# Reshaping a nanobody interface on an ABM domain

A tyrosine sits in a loop of the target, an ABM domain-containing protein from Bacillaceae, offering a binder both an aromatic ring and a hydroxyl group. The site around it includes a helical surface and a strand.

Target sequence: MVVEHAMLIIKKELVEEFIKTINEAFPILSSSEGYLSHKLLRNKENPTQFILVVNWRNLEDHLDGFVGSAKFKKWDSILSRFYDSYPNVLHYTEVTYWV

Starting nanobody: EVQLVESGGGVVQPGRSLRLSCAASGFKISTSVMHWVRQAPGKGLEWIGYINYGGHTQYNPSLKSLVTISRDDSTNTLYLQMNSLRAEDTAIYYCAKAPLLTQIPGDLGALEYWGKGTLVTVSS

Folding the sequences together gives this model.
């Protein structure tokens, strides 16, 4: 399992519309092969910033399966106008006590 | 297995235009963040710009009016269009790949794979 962590910095005047729009767009993301779950977090200190956390079966399902697909093009076309800067995206694996 | 090969360099007269190519193999440029960087003789590296996996570009502000970055996903090829070339544009031009989806403008130290470069000489 790989955890995608996308930092979303949203134009101040568009934040409420962004929240509505991304919620309507989540079916595009969740329809992708290897998608497991997601959550959208809003920064308390700076409410124009969000973190989208997505759990993927593996890294390739995100990079090749979603980012390389027509689904991503649709996702990006719906959401890119809200970004104050394009999302910084990183990938993580869970660290366990028994490593 | 990851390779980047620049081409299209050569001698060109001032005021002319030139398009450079970067043929990528071992990965898909359509899901990557790809950069152009140049190094003039006796100078440090200068970041030109990038194109990301969504097709969005960012440019060095000093070069923005002179350059355009594009790609052809079907041929896995990155392009740099340069217009109104000047003698100071004489440099070795490199294409480079960022790791995964990272996309920090001008952060040359983060770039993981580099081509060997193609020389552009702007000379009357």
């Amino acid at each position: 399992m790989v955890v995608e962590h996308a930092m979303l910095i949203i134009k101040k005047e568009l934040v409420e519309e962004f929240i509505k729009t991304i919620n309507e767009a989540f079916p595009i993301l969740s329809s992708s092969e290897g998608y497991l779950s997601h959550k959208l977090l809003r920064n308390k200190e700076n409410p124009t910033q969000f973190i989208l956390v997505v759990n993927w079966r593996n890294l390739e399902d995100h990079l090749d399966g979603f980012v390389g697909s027509a689904k991503f093009k649709k996702w990006d076309s719906i959401l890119s106008r809200f970004y104050d800067s394009y999302p910084n995206v990183l990938h993580y694996t869970e660290v366990t006590y028994w490593v | 297995e990851v390779q980047l090969v620049e081409s299209g360099g050569g001698v060109v007269q001032p005021g002319r235009s030139l398009r450079l190519s970067c043929a990528a193999s071992g990965f898909k440029i359509s899901t990557s963040v790809m950069h152009w960087v140049r190094q003039a003789p006796g100078k440090g590296l200068e970041w030109i710009g990038y194109i990301n996996y969504g097709g969005h570009t960012q440019y060095n502000p000093s070069l923005k009016s002179l350059v355009t970055i594009s790609r052809d996903d079907s041929t896995n090829t990155l392009y740099l269009q340069m217009n109104s070339l000047r003698a100071e544009d004489t440099a070795i031009y490199y294409c480079a790949k960022a790791p995964l989806l990272t996309q920090i403008p001008g952060d040359l130290g983060a770039l993981e794979y580099w081509g060997k470069g193609t020389l552009v000489t702007v000379s009357s």

All structures and binding effects described here came from computation rather than measurement. Residues are numbered sequentially along each chain, not by an antibody scheme.

That tyrosine, target Y86, initially lay against N52, Y53 and H56 of the binder's CDR2. CDR1 touched target V67, while CDR3 stretched from target L59 and L63 to the loop and strand. Each trial was built on and compared with the reference, the best design up to that point.

## The target loop and its neighbours

The predicted effect of Q103N, in CDR3, was stronger binding. Glutamine had hydrogen-bonded to the backbone of target Y86 and P87. Asparagine kept the P87 bond, rested against Y86 and made a backbone hydrogen bond to target N88, which binder I104 now touched too. Being one methylene shorter may have let CDR3 settle closer. This variant became the reference.

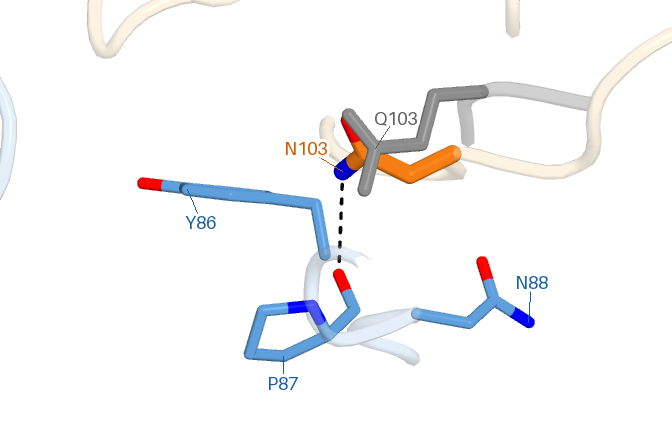
Q103N beside target Y86, P87 and N88, with the old side chain gray, the new one orange and target residues blue. Only one of the repeated predictions is pictured each time, with dashes for its possible hydrogen bonds; the text goes by what most predictions agree on, which may be fewer bonds.

In the N103T variant, the binder's predicted hold on the target was far weaker. Threonine preserved the hydrogen bonds to P87 and N88 but lost the packing against Y86, perhaps because its short, branched side chain could not reach the ring. N103 stayed.

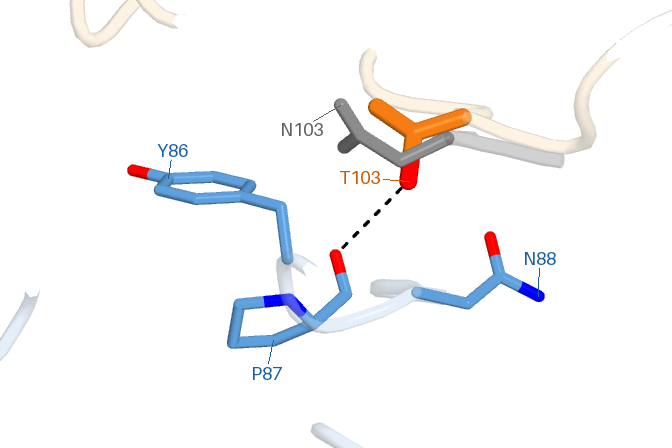
N103T with target Y86, P87 and N88.

In CDR2, N52L lowered the modelled affinity and was set aside. Leucine lay against Y86 as asparagine had. Binder H56 and N103 gained hydrogen bonds to that tyrosine, but Y53 lost its packing there and I104 left target N88. The greasier side chain apparently unsettled its neighbours.

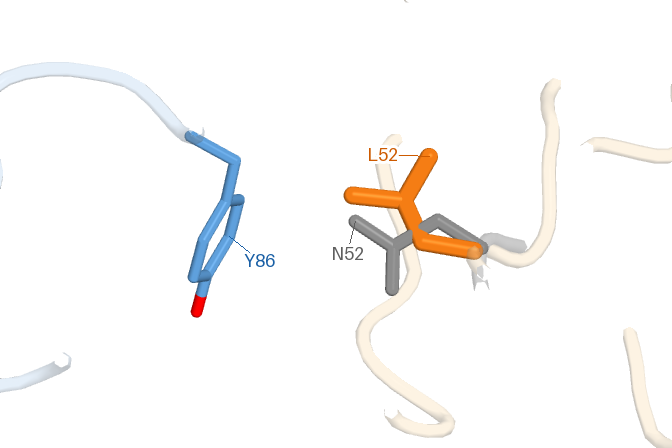
N52L next to target Y86.

After L101F, in CDR3, the interface was predicted to be much less stable. Leucine had fitted against target L63, V89 and H91, whereas the variant could not be placed reliably on the target. A rigid ring may be too large for that space, and L101 was retained.

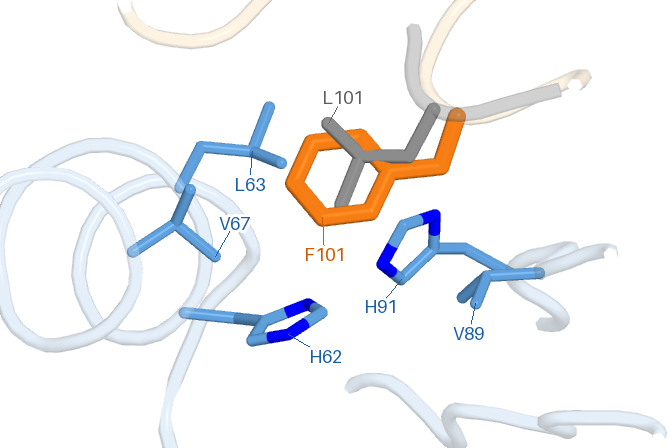
L101F among target H62, L63, V67, V89 and H91.

With G54A, in CDR2, expected binding was neither stronger nor weaker. Glycine had only grazed target F72, D76 and Y86, while alanine's methyl group packed against F72 and Y86. Added contact brought no clear benefit, so the reference kept glycine.

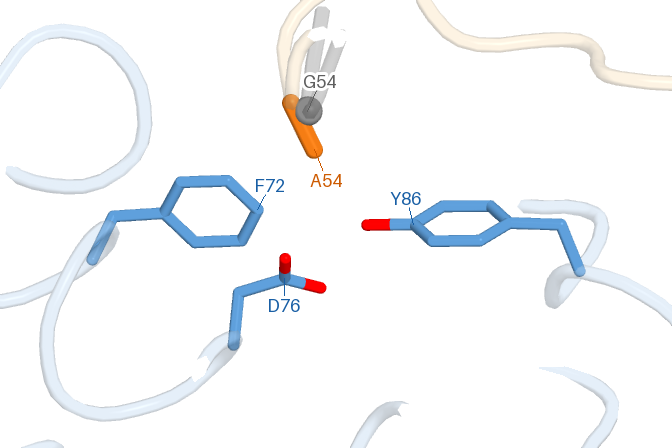
G54A near target F72, D76 and Y86.

## Between the helical surface and the strand

In the L100G variant, the binder's computed hold was stronger. This CDR3 leucine had merely brushed target L63 and H91, and glycine made similarly faint contact with V89 and L90. The gains lay elsewhere: binder L101 formed a backbone-to-backbone hydrogen bond with target V89, Y53 bonded to the backbone of P87, and K28 met target D64, although I104 left N88.

Removing a side chain can help the residues around it. Here, glycine's small size and flexibility probably let the CDR3 backbone approach the strand. L100G was carried forward.

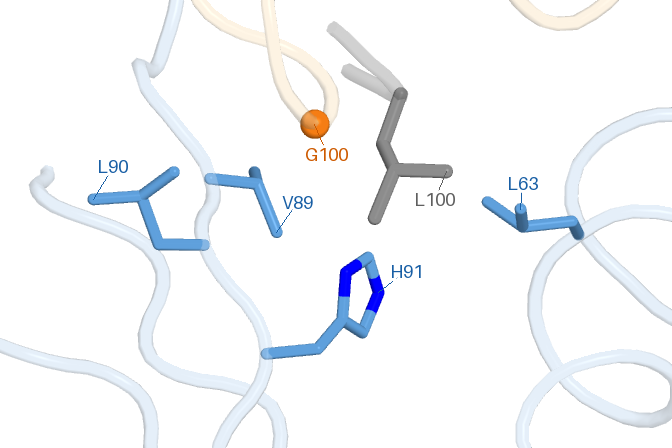
L100G with target L63, V89, L90 and H91.

In CDR1, T31W sharply lowered predicted affinity. Threonine had sat against target L63 and V67. Tryptophan spread across L59, E60, L63 and D64 and hydrogen-bonded to D64, but gave up V67. Binder K28 also lost D64, and T102 lost target L90, suggesting that the bulky ring shifted the binder. T31 remained.

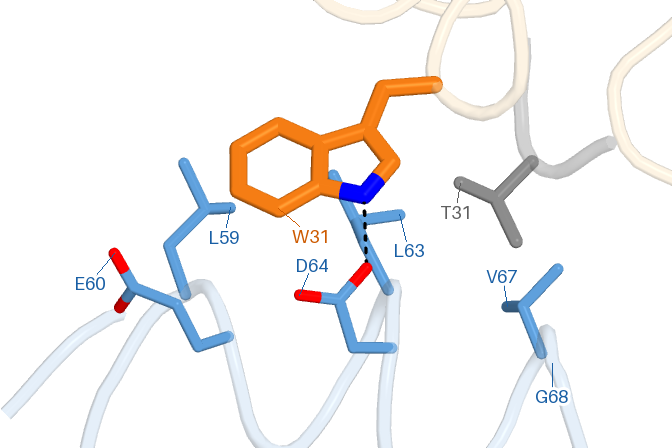
T31W beside target L59, E60, L63, D64 and V67.

The modelled interface after G100Y was less stable. Tyrosine reached target L59 and L63, while binder L101 picked up V67 and I104 regained N88. Yet the L101–V89 and Y53–P87 hydrogen bonds disappeared, along with the K28–D64 contact. Extra packing seemingly could not repay the loss of what glycine had allowed, so G100 stayed.

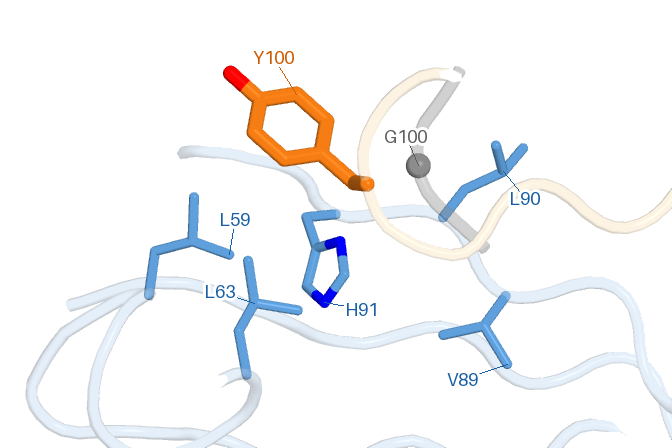
G100Y with target L59, L63, V89 and L90.

The expected effect of T31I was to leave binding about the same. Isoleucine, branched at the beta carbon like threonine, kept L63 and V67 and added D64, which binder K28 released. The exchange may have balanced out, and the reference was unchanged.

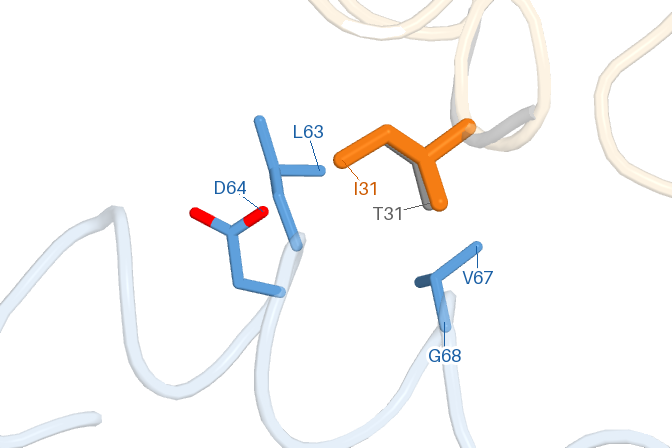
T31I near target L63, D64 and V67.

In the T102D variant, the binder's expected hold was far weaker. Aspartate at this CDR3 position maintained threonine's contact with target L90 and even added a backbone-to-backbone hydrogen bond with V89. The contacts alone did not explain the drop, but stripping water from a charged group beside a leucine is likely to be costly. The substitution was dropped.

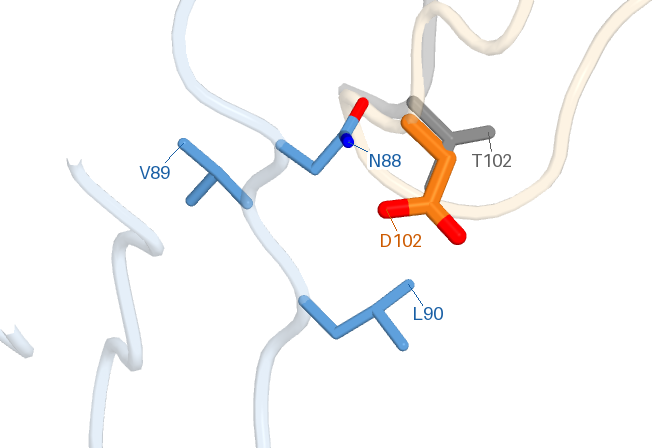
T102D alongside target N88, V89 and L90.

## Across the aromatic patch and the strand

Together, G54A/P99I/T102L raised predicted affinity. A54 again met target F72 and Y86. In CDR3, I99 only skimmed L90, as proline had, while L102 covered N88 as well as L90. Meanwhile, binder N52 left Y86, Y53 left V67, and H56 lost its hydrogen bond to target D76. Better nonpolar packing may have outweighed those losses, though no single substitution could take the credit. All three entered the reference.

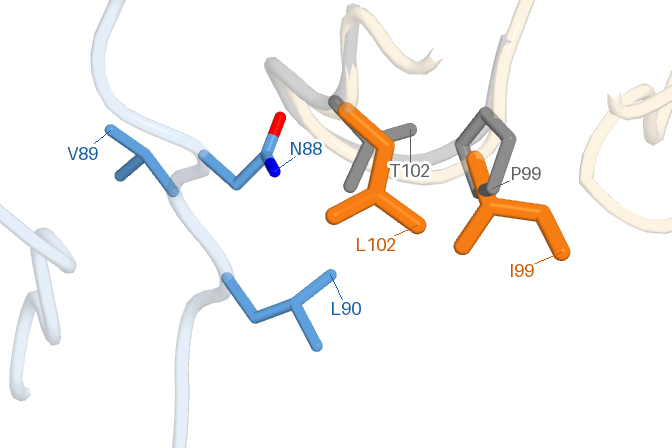
T102L and P99I with target N88, V89 and L90.

After T31F/A54L/G100I, the computed interface was much less stable. The original residues had met target L63 and V67, lain against F72 and Y86, and grazed the strand, respectively. Their larger replacements yielded no dependable binding arrangement. Crowding was a plausible cause but could not be traced to one position, and none of the substitutions was kept.

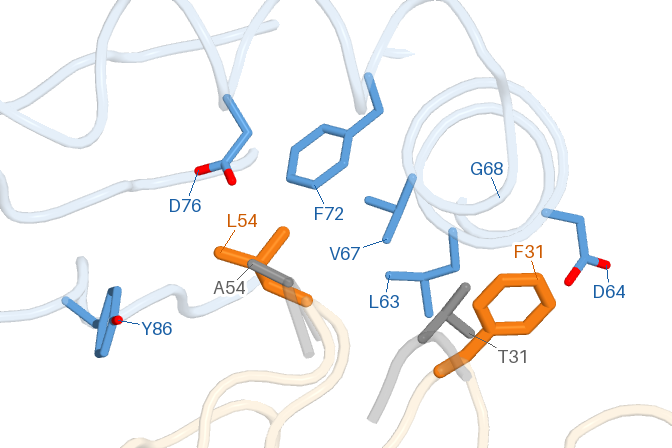
T31F and A54L with target L63, V67, F72 and Y86.

The predicted effect of A54L alone was weaker binding. Leucine retained F72 and Y86 and reached D76, and binder Y53 returned to V67. However, Y53 lost its hydrogen bond to the P87 backbone, and N103 lost its side-chain bond to N88. The added bulk probably nudged these partners out of alignment, so alanine stayed.

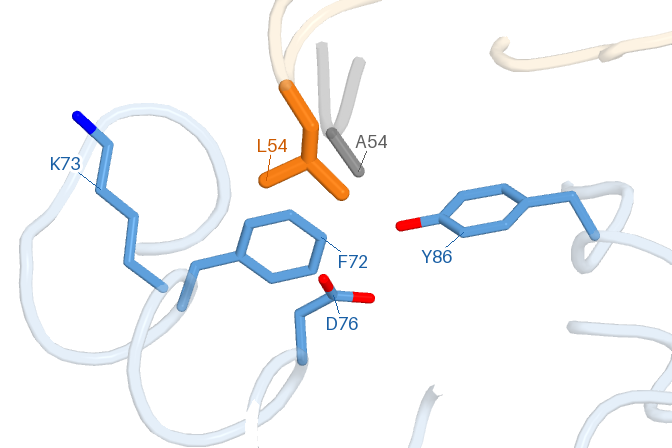
A54L among target F72, K73, D76 and Y86.

In the T31I/A54G/I99P variant, the binder's modelled hold was weaker. I31 added target D64, G54 gave up close packing on F72 and Y86, and P99 had no consistent target contact. The N52–Y86, Y53–V67 and H56–D76 interactions returned without making up the difference. Because these exchanges at 31 and 54 had been neutral singly, I99 may have mattered, perhaps by shaping CDR3, but it was never tested alone. The reference stood.

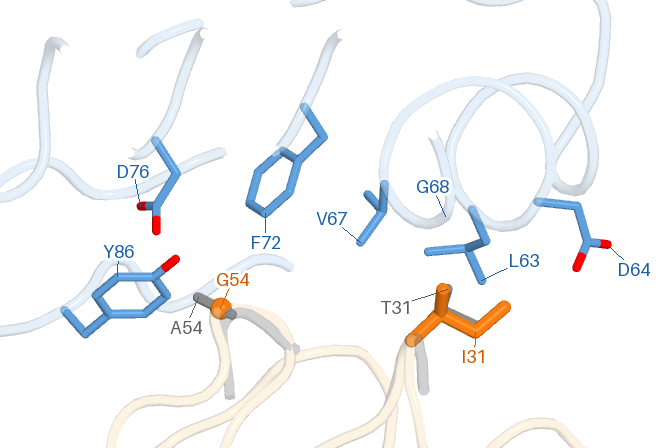
T31I and A54G with target L63, D64, V67, F72 and Y86.

L102I kept predicted affinity essentially unchanged. Isoleucine covered target N88 and L90 just as leucine had, suggesting that this spot accepted either branching pattern in a nonpolar side chain. L102 remained in the reference.

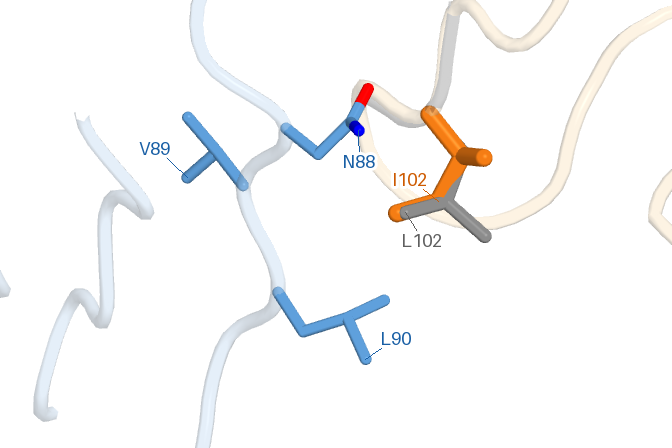
L102I beside target N88, V89 and L90.

The interface after K28H/Y53L/I104H was expected to be far less stable. H28 hardly reached D64, lysine's former partner, and H104 stayed as marginal to N88 as isoleucine had been. L53 still touched F72 and Y86 but, lacking tyrosine's hydroxyl, made no hydrogen bond to P87. Binder T31 also lost L63, and A54 lost F72. The missing bond may have contributed, although the substitutions were not separated. All were discarded.

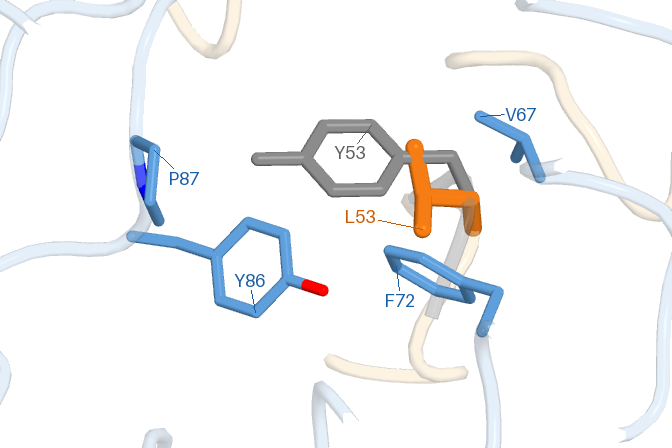
Y53L with target V67, F72, Y86 and P87.

Y53R/L101I/N103Q was predicted to give much weaker binding. Y53, L101 and N103 had supplied hydrogen bonds along target P87, N88 and V89, and the variant had no trustworthy placement from which to read new contacts. Glutamine had already trailed asparagine at 103, but its share of this loss was unknown. The reference was retained.

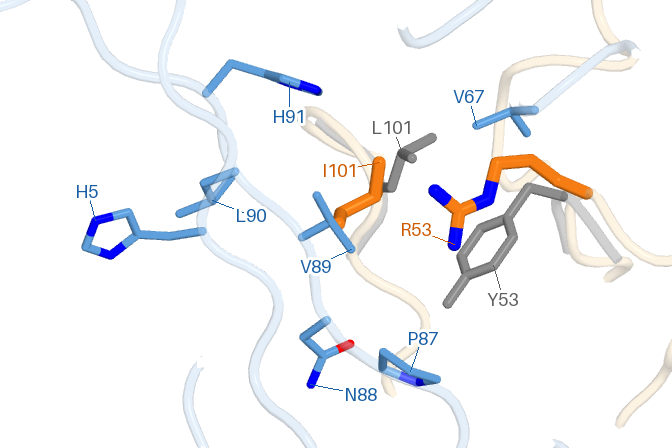
L101I and Y53R, laid onto the earlier design's pose, with target V67, P87, N88, V89 and H91.

## The whole interface

The best design overall carried G54A/P99I/L100G/T102L/Q103N. It was predicted to bind far better than the starting nanobody, with a confidently modelled interface.

Final nanobody: EVQLVESGGGVVQPGRSLRLSCAASGFKISTSVMHWVRQAPGKGLEWIGYINYAGHTQYNPSLKSLVTISRDDSTNTLYLQMNSLRAEDTAIYYCAKAIGLLNIPGDLGALEYWGKGTLVTVSS

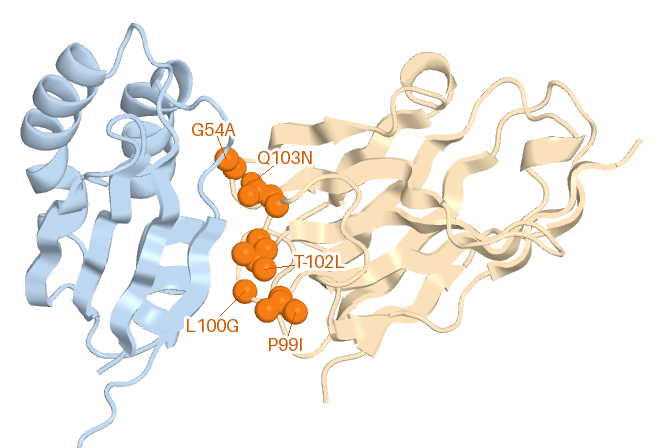
The final complex, with the target pale blue, the binder pale orange and side chains that differ from the start as orange spheres.

For this target, the predictions favored a binder that hydrogen-bonds along P87 to V89 and surrounds those bonds with closely fitted packing. In the binder, that meant tyrosine at 53 against target F72, Y86 and P87, leucine at 101 against L63 and V89, and asparagine at 103 along Y86 to N88. Leucine or isoleucine suited 102, over target L90, in designs that also carried I99.

Around that core, the predictions favored compact residues: glycine at 100, alanine at 54, and threonine or isoleucine at 31. They argued against large rings at 31, 100 and 101, leucine at 52 or 54, threonine at 103 and a negative charge at 102. Extra packing was a poor trade when it displaced the hydrogen bonds along target P87 to V89.